# Designing a minibinder for alanyl-tRNA synthetase

The target is alanyl-tRNA synthetase from Alphaproteobacteria, possibly a single domain of it.

Target sequence: MYADNTLTPREAIRLCALGTLAAKPMAYDDVVFAVRHFVSRVTGPSLDLMGESVELLKFESLVEETEINGETLLQITDQGRDVLGTLMRTNLRAGSGDINDLVMALKIKFLEFLPEGDQRAQAEILIETCESELARLDDLRAHHEEASRHLAEWLDIEIQMLEHRLNWLNALRSEISDKDGSRKSA

Starting binder sequence: MSDSEKKEERRKKLEKLEKLKKLFIKIYYEFIDEIEDPEQRDLFIELFKENMKDIEDLMKKIKEEEQ

Every structure and effect described here comes from comparing computed models, not from measurement.

## Candidate 1

The binder edits Phe48→Arg and Glu50→Tyr are predicted to hurt binding badly. No reliable complex emerges, so only the old contacts offer clues. In the second helix, Phe48 rests against the target's Met50, while Glu50 hydrogen-bonds to target Thr8 and lies along Arg10. Placing a charge beside methionine or taking an acid from beside arginine could each be costly.

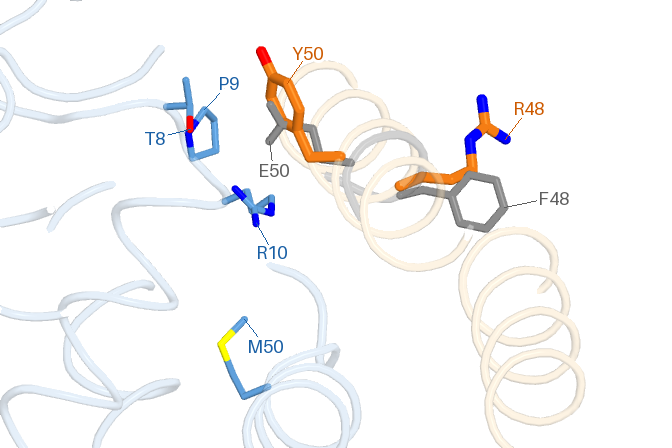
Glu50→Tyr and Phe48→Arg with target Thr8, Pro9, Arg10 and Met50; old side chains are gray, new ones orange and target residues blue. Throughout, dashed lines are the polar contacts of just the one model drawn; the text follows the consensus of the predictions, so the two can differ.

## Candidate 2

With Gln40→Lys and Leu58→Asp, the predicted outlook for binding is strongly negative. The binder's placement becomes uncertain. Gln40 hydrogen-bonds to the backbone of target Thr43, and Leu58 covers target Phe59. Lysine may not reproduce that bond, and aspartate is a poor partner for an aromatic face.

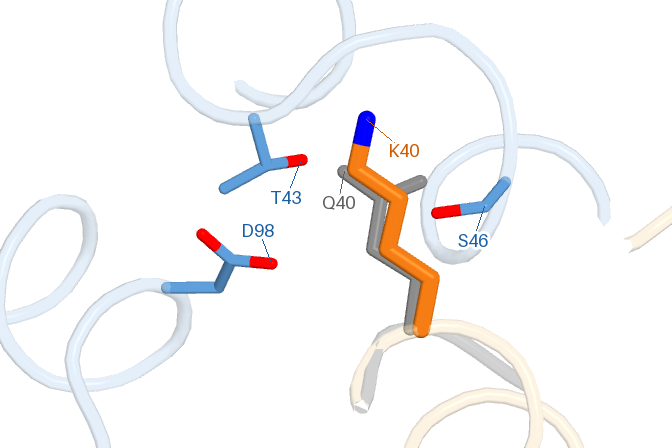
Gln40→Lys, laid onto the earlier design's pose, with target Thr43, Ser46 and Asp98.

## Candidate 3

As long as Lys6→Arg and Lys16→Arg are included, the binder is expected to outbind the parent sequence. Both lie in the first helix, where position 6 makes no lasting target contact. Lys16 touches target Phe59 but sits near the like-charged Lys58. Arg16 keeps the ring contact and forms a salt bridge with target Glu55, plausibly the source of the gain. This candidate becomes the parent sequence.

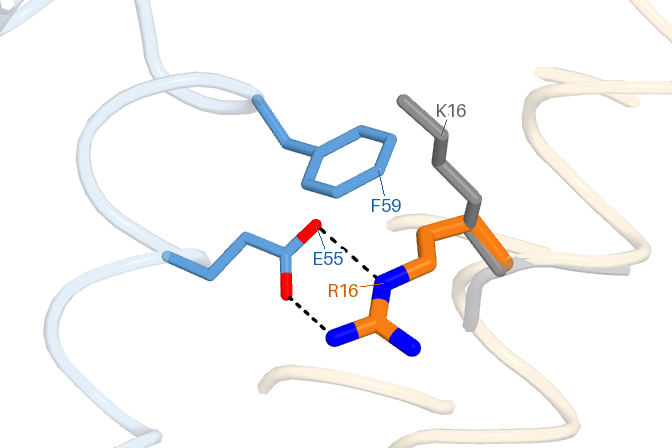
Lys16→Arg with target Glu55 and Phe59.

## Candidate 4

Carrying Glu46→Asp, Glu50→Gln and Leu58→Ala, the binder is severely impaired in predicted binding. It finds no dependable pose. The edits shorten the side chain against target Pro9, neutralize the acid beside Arg10, and trim the leucine against Phe59 and Glu60. Their individual costs cannot be separated.

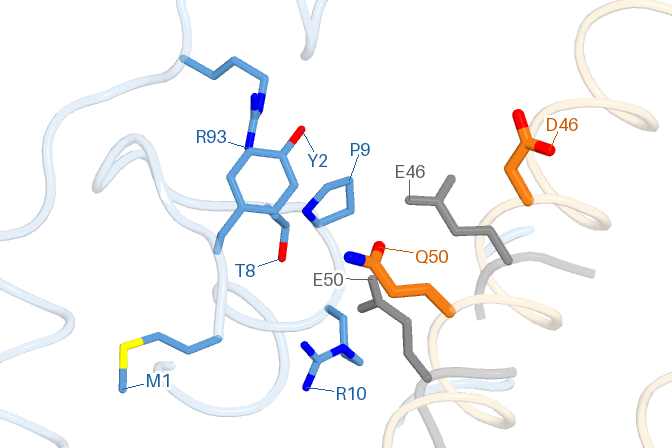
Glu50→Gln and Glu46→Asp with target Thr8, Pro9, Arg10 and Arg93.

## Candidate 5

Glu46→Gln with Glu66→Leu seems to do little to predicted binding. Gln46 lies against target Pro9 just as glutamate does, and position 66 stays off the interface. The charge at 46 therefore appears dispensable. The parent sequence stays.

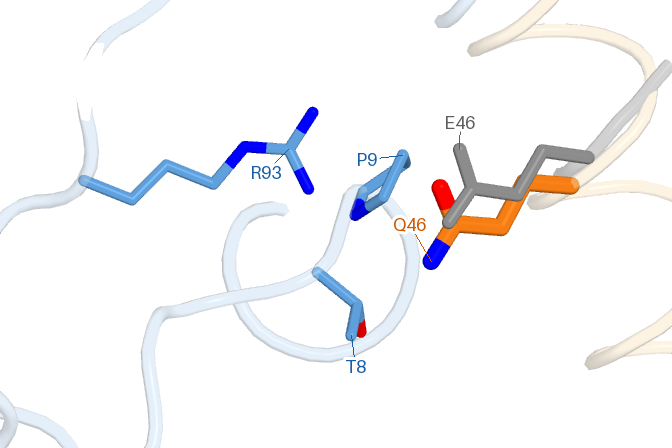
Glu46→Gln with target Thr8, Pro9 and Arg93.

## Candidate 6

For Leu17→Met and Leu43→Val, the computed outlook is very poor. No convincing complex forms. Leu17 meets target Phe59, and Leu43 meets Pro9 and Ile99. Both replacements remain hydrophobic, so shape may be the problem: methionine is more flexible, while valine is shorter and less suited to a helix.

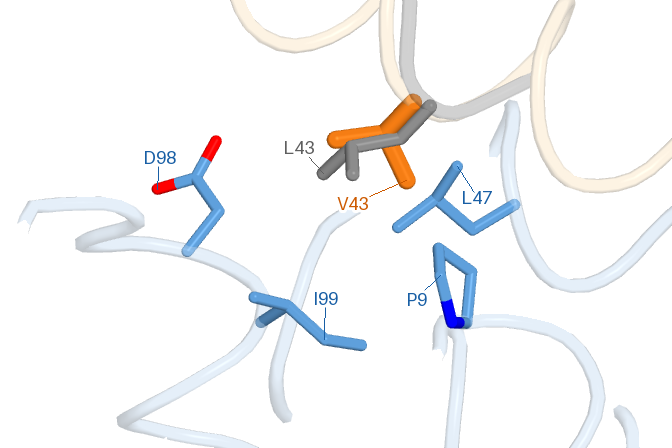
Leu43→Val with target Pro9, Leu47, Asp98 and Ile99.

## Candidate 7

With Arg16→Lys and Leu47→Gly in place, the binder is expected to fall far behind the parent sequence. The salt bridge to target Glu55 disappears. The binder's Leu47 nestles among target Pro9, Arg10, Ile13, Leu47 and Met50, whereas glycine only grazes three of them. Emptying this largely hydrophobic site, and loosening the helix, probably adds heavily to the cost.

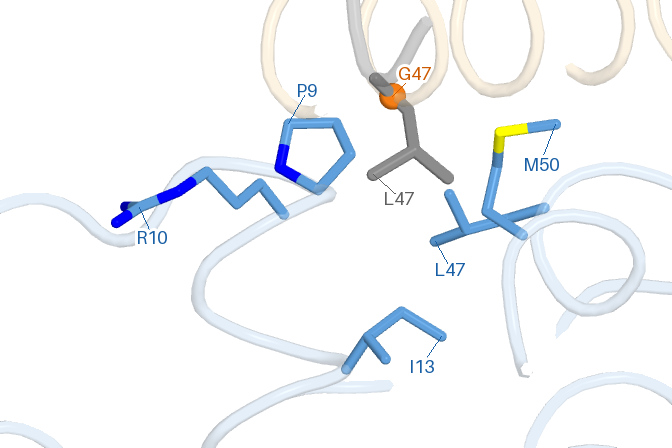
Leu47→Gly with target Pro9, Arg10, Ile13, Leu47 and Met50.

## Candidate 8

Carrying Asp37→Ser and Leu43→Asp, the binder improves on the parent sequence in predicted binding. Ser37, in the loop between the helices, removes a negative charge from near target Asp98. Asp43 keeps leucine's contacts with target Pro9 and Ile99 and adds a hydrogen bond to Tyr2. Either change could help, and both are carried forward.

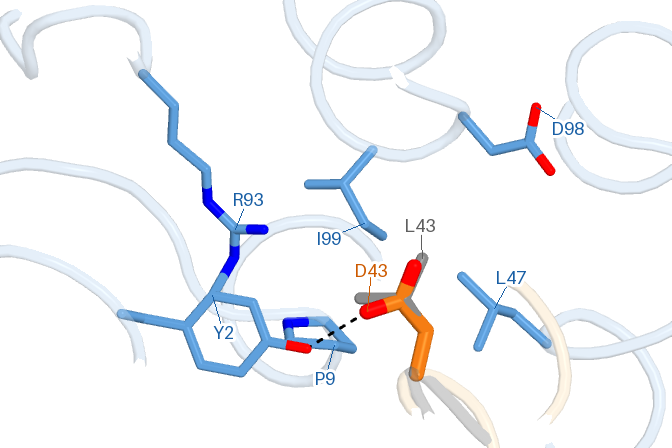
Leu43→Asp with target Tyr2, Pro9, Arg93, Asp98 and Ile99.

## Candidate 9

The reversions Arg16→Lys and Asp43→Leu are predicted to hurt binding. Lys16 gives up the salt bridge to target Glu55 and again approaches Lys58, while Leu43 loses Tyr2 and Ile99. The result supports keeping Arg16 and Asp43 as a pair, without dividing the credit.

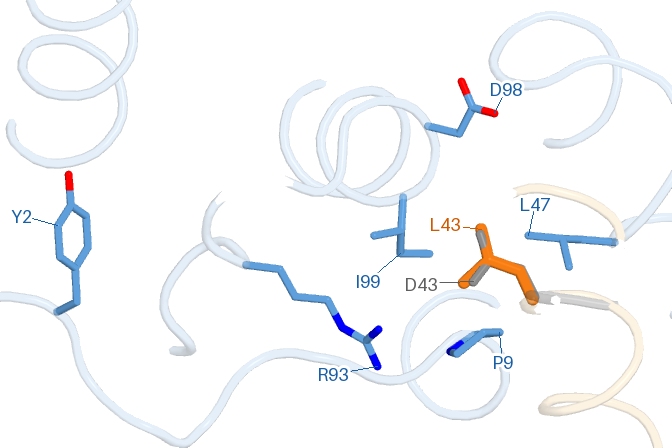
Asp43→Leu with target Tyr2, Pro9, Arg93, Asp98 and Ile99.

## Candidate 10

Leu20→Trp, Glu39→Tyr and Asp43→His give a sharply negative binding forecast. The complex is too uncertain to interpret. In the parent sequence, Leu20 fits against target Glu52 and Leu56, Glu39 hydrogen-bonds to the Asp98 backbone, and Asp43 bonds to Tyr2. Three bulky rings may crowd these sites or disrupt their hydrogen bonds.

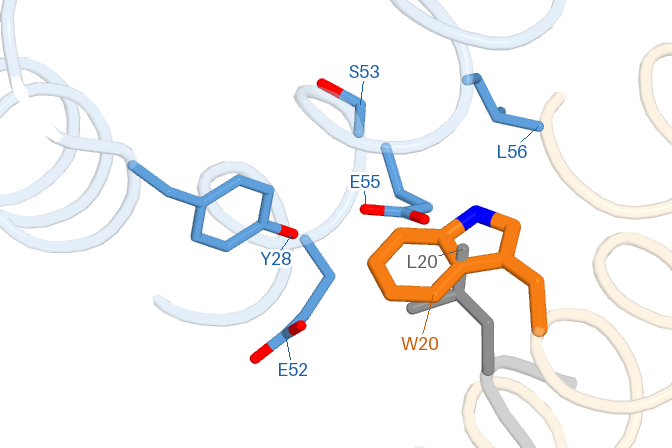
Leu20→Trp with target Tyr28, Glu52, Ser53, Glu55 and Leu56.

## Candidate 11

Provided it includes Phe24→Tyr, Ile35→Val and Glu39→Gln, the binder is expected to underperform the parent sequence by a wide margin. Phe24 lies across target Met50, Glu52 and Ser53; tyrosine adds hydrogen bonds to the backbone of the last two. Val35, in the loop, touches target Ser46, but Gln39 lets go of Gly97 and Asp98, and the binder's Ile55 loses target Leu56. The new bonds apparently fail to repay these losses or the cost of burying a hydroxyl.

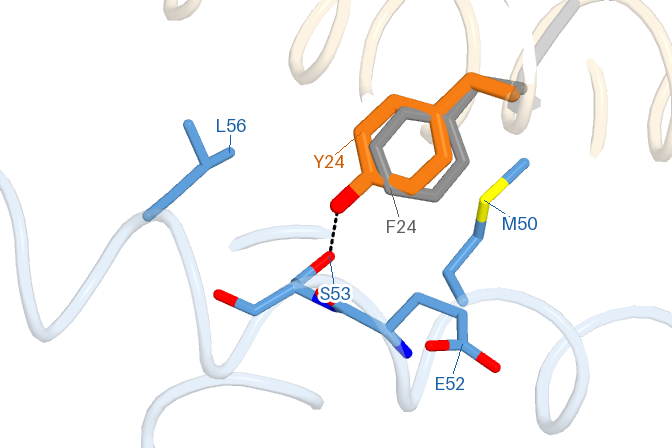
Phe24→Tyr with target Met50, Glu52, Ser53 and Leu56.

## Candidate 12

Bearing Lys19→Arg, Asp42→Glu and Asn51→Leu, the binder is essentially unchanged in predicted binding. Neither Arg19 nor Glu42 holds a target contact, though Asp42 brushes Tyr2. Leu51 settles against target Met50 and Ser53, which asparagine only skims, yet this brings no net gain. None of the edits is kept.

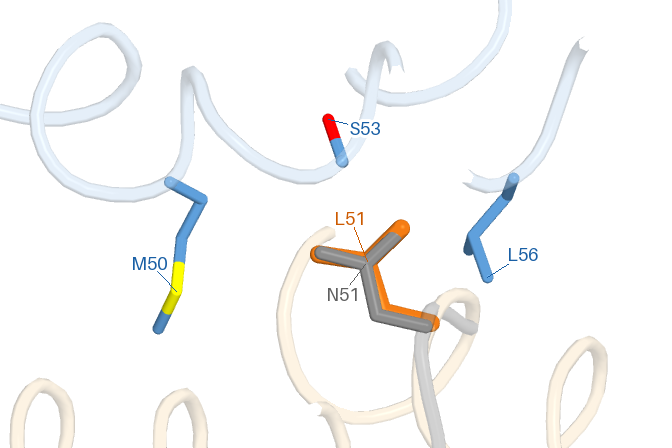
Asn51→Leu with target Met50, Ser53 and Leu56.

## Candidate 13

Lys13→Glu with Leu17→Phe seems to weaken predicted binding greatly. Both positions still touch target Phe59, so the local contacts do not explain the drop. Farther away, the binder's Gln40 loses a hydrogen bond to target Asp98, and Asp43 trades Ile99 for a salt bridge with Arg93, suggesting a shifted fit.

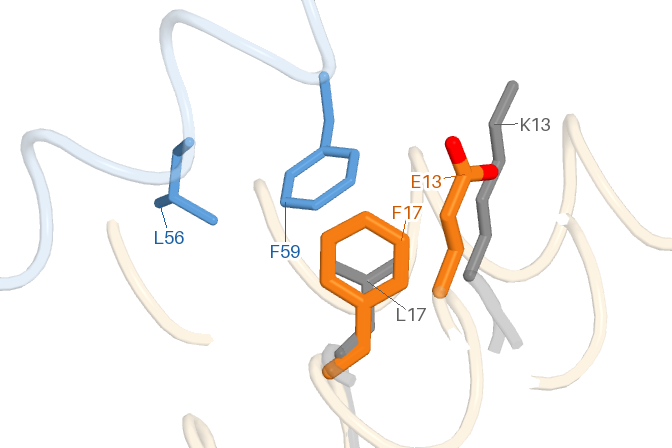
Leu17→Phe and Lys13→Glu with target Leu56 and Phe59.

## Candidate 14

The modelled outlook for Leu20→His and Tyr28→Val is decidedly unfavorable. No trustworthy pose results. Histidine puts a polar ring where leucine meets target Glu52 and Leu56. The binder's Tyr28 has only a glancing contact with target Met50, though replacing it with valine might unsettle the first helix.

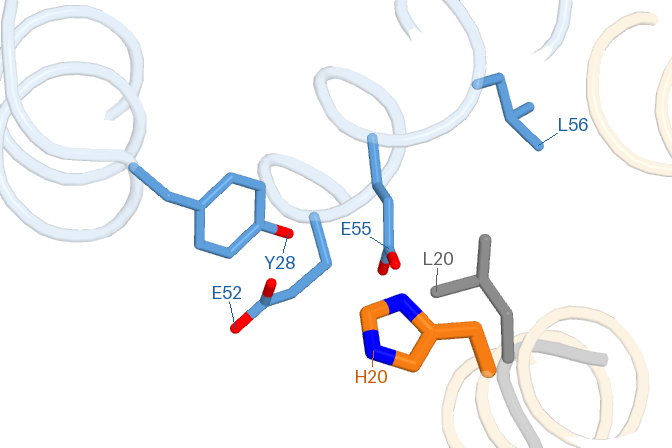
Leu20→His, laid onto the earlier design's pose, with target Tyr28, Glu52, Glu55 and Leu56.

## Candidate 15

So long as it contains Phe24→Gln, Glu46→Asp and Leu47→Met, the binder is predicted to trail the parent sequence badly. Its position on the target is unresolved. The edits alter both hydrophobic residues at 24 and 47 that flank target Met50, and shorten the side chain reaching Tyr2 and Pro9. Weaker central packing is a plausible cause.

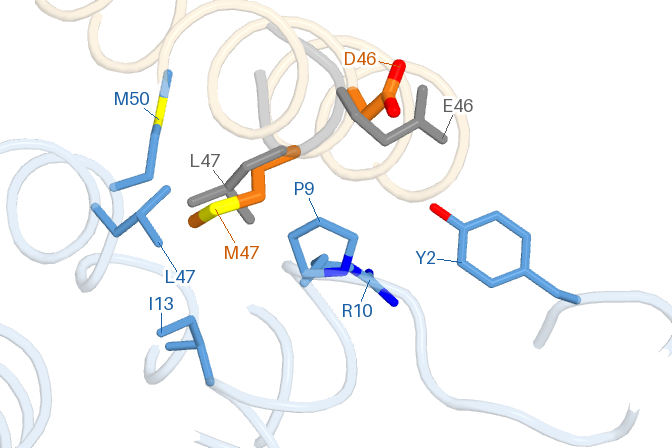
Leu47→Met and Glu46→Asp with target Tyr2, Pro9, Arg10, Ile13, Leu47 and Met50.

## Candidate 16

Carrying Ser2→Thr, Phe31→Asn and Asn51→Leu, the binder surpasses the parent sequence in predicted binding. Thr2 is off the interface, Asn31 retains phenylalanine's contact with target Leu49, and Leu51 again sits snugly against Met50 and Ser53. Leucine suits a methionine neighbor, but the same edit accompanies no gain in candidate 12, so the contacts leave the cause unsettled. All three edits are kept.

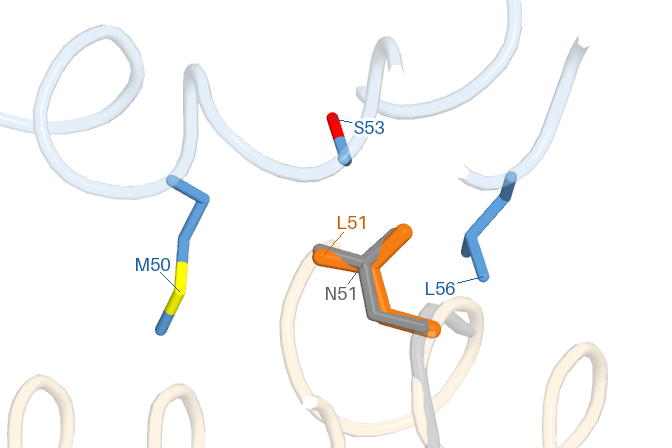
Asn51→Leu with target Met50, Ser53 and Leu56.

## What the target wants from a binder

Candidate 16 is the best design overall, with a confidently modelled interface and far better predicted binding than the start. It carries Ser2→Thr, Lys6→Arg, Lys16→Arg, Phe31→Asn, Asp37→Ser, Leu43→Asp and Asn51→Leu.

Final binder sequence: MTDSERKEERRKKLERLEKLKKLFIKIYYENIDEIESPEQRDDFIELFKELMKDIEDLMKKIKEEEQ

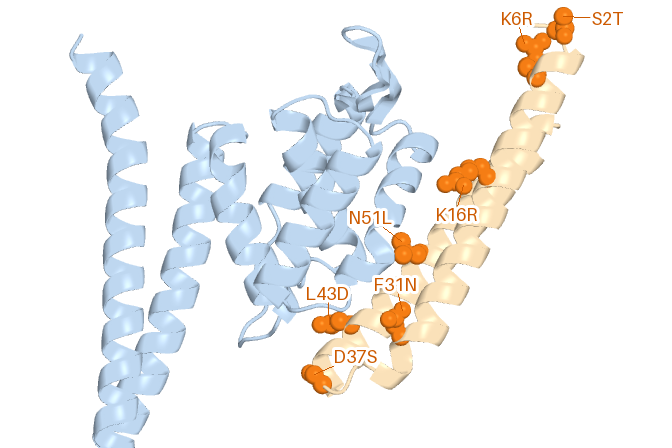
The final complex, with the target pale blue, the binder pale orange and side chains that differ from the start shown as orange spheres.

The predictions favor a hydrophobic center. The binder's Phe24, Ile27, Phe44, Leu47, Phe48 and Leu51 surround target Met50, while Leu17 and Leu58 cover Phe59 and Ile55 meets Leu56. Position 31 accepts asparagine, and position 46 accepts either glutamate or glutamine.

Around this center, they favor matched polar groups: Arg16 for target Glu55, Glu50 and Asp54 for the Thr8 and Arg10 region, and Glu39 and Gln40 for hydrogen bonds at Asp98 and Thr43. Neutral Ser37 paired with Asp43 is also preferred, although the bond from Asp43 to target Tyr2 is absent from the final model.

The models argue against shrinking Leu47 or Leu58, putting rings at position 20, adding polarity at 24 or 48, and removing the acids at 39 and 50. Each of these changes comes with other edits, so the warnings apply most firmly to the combinations tried.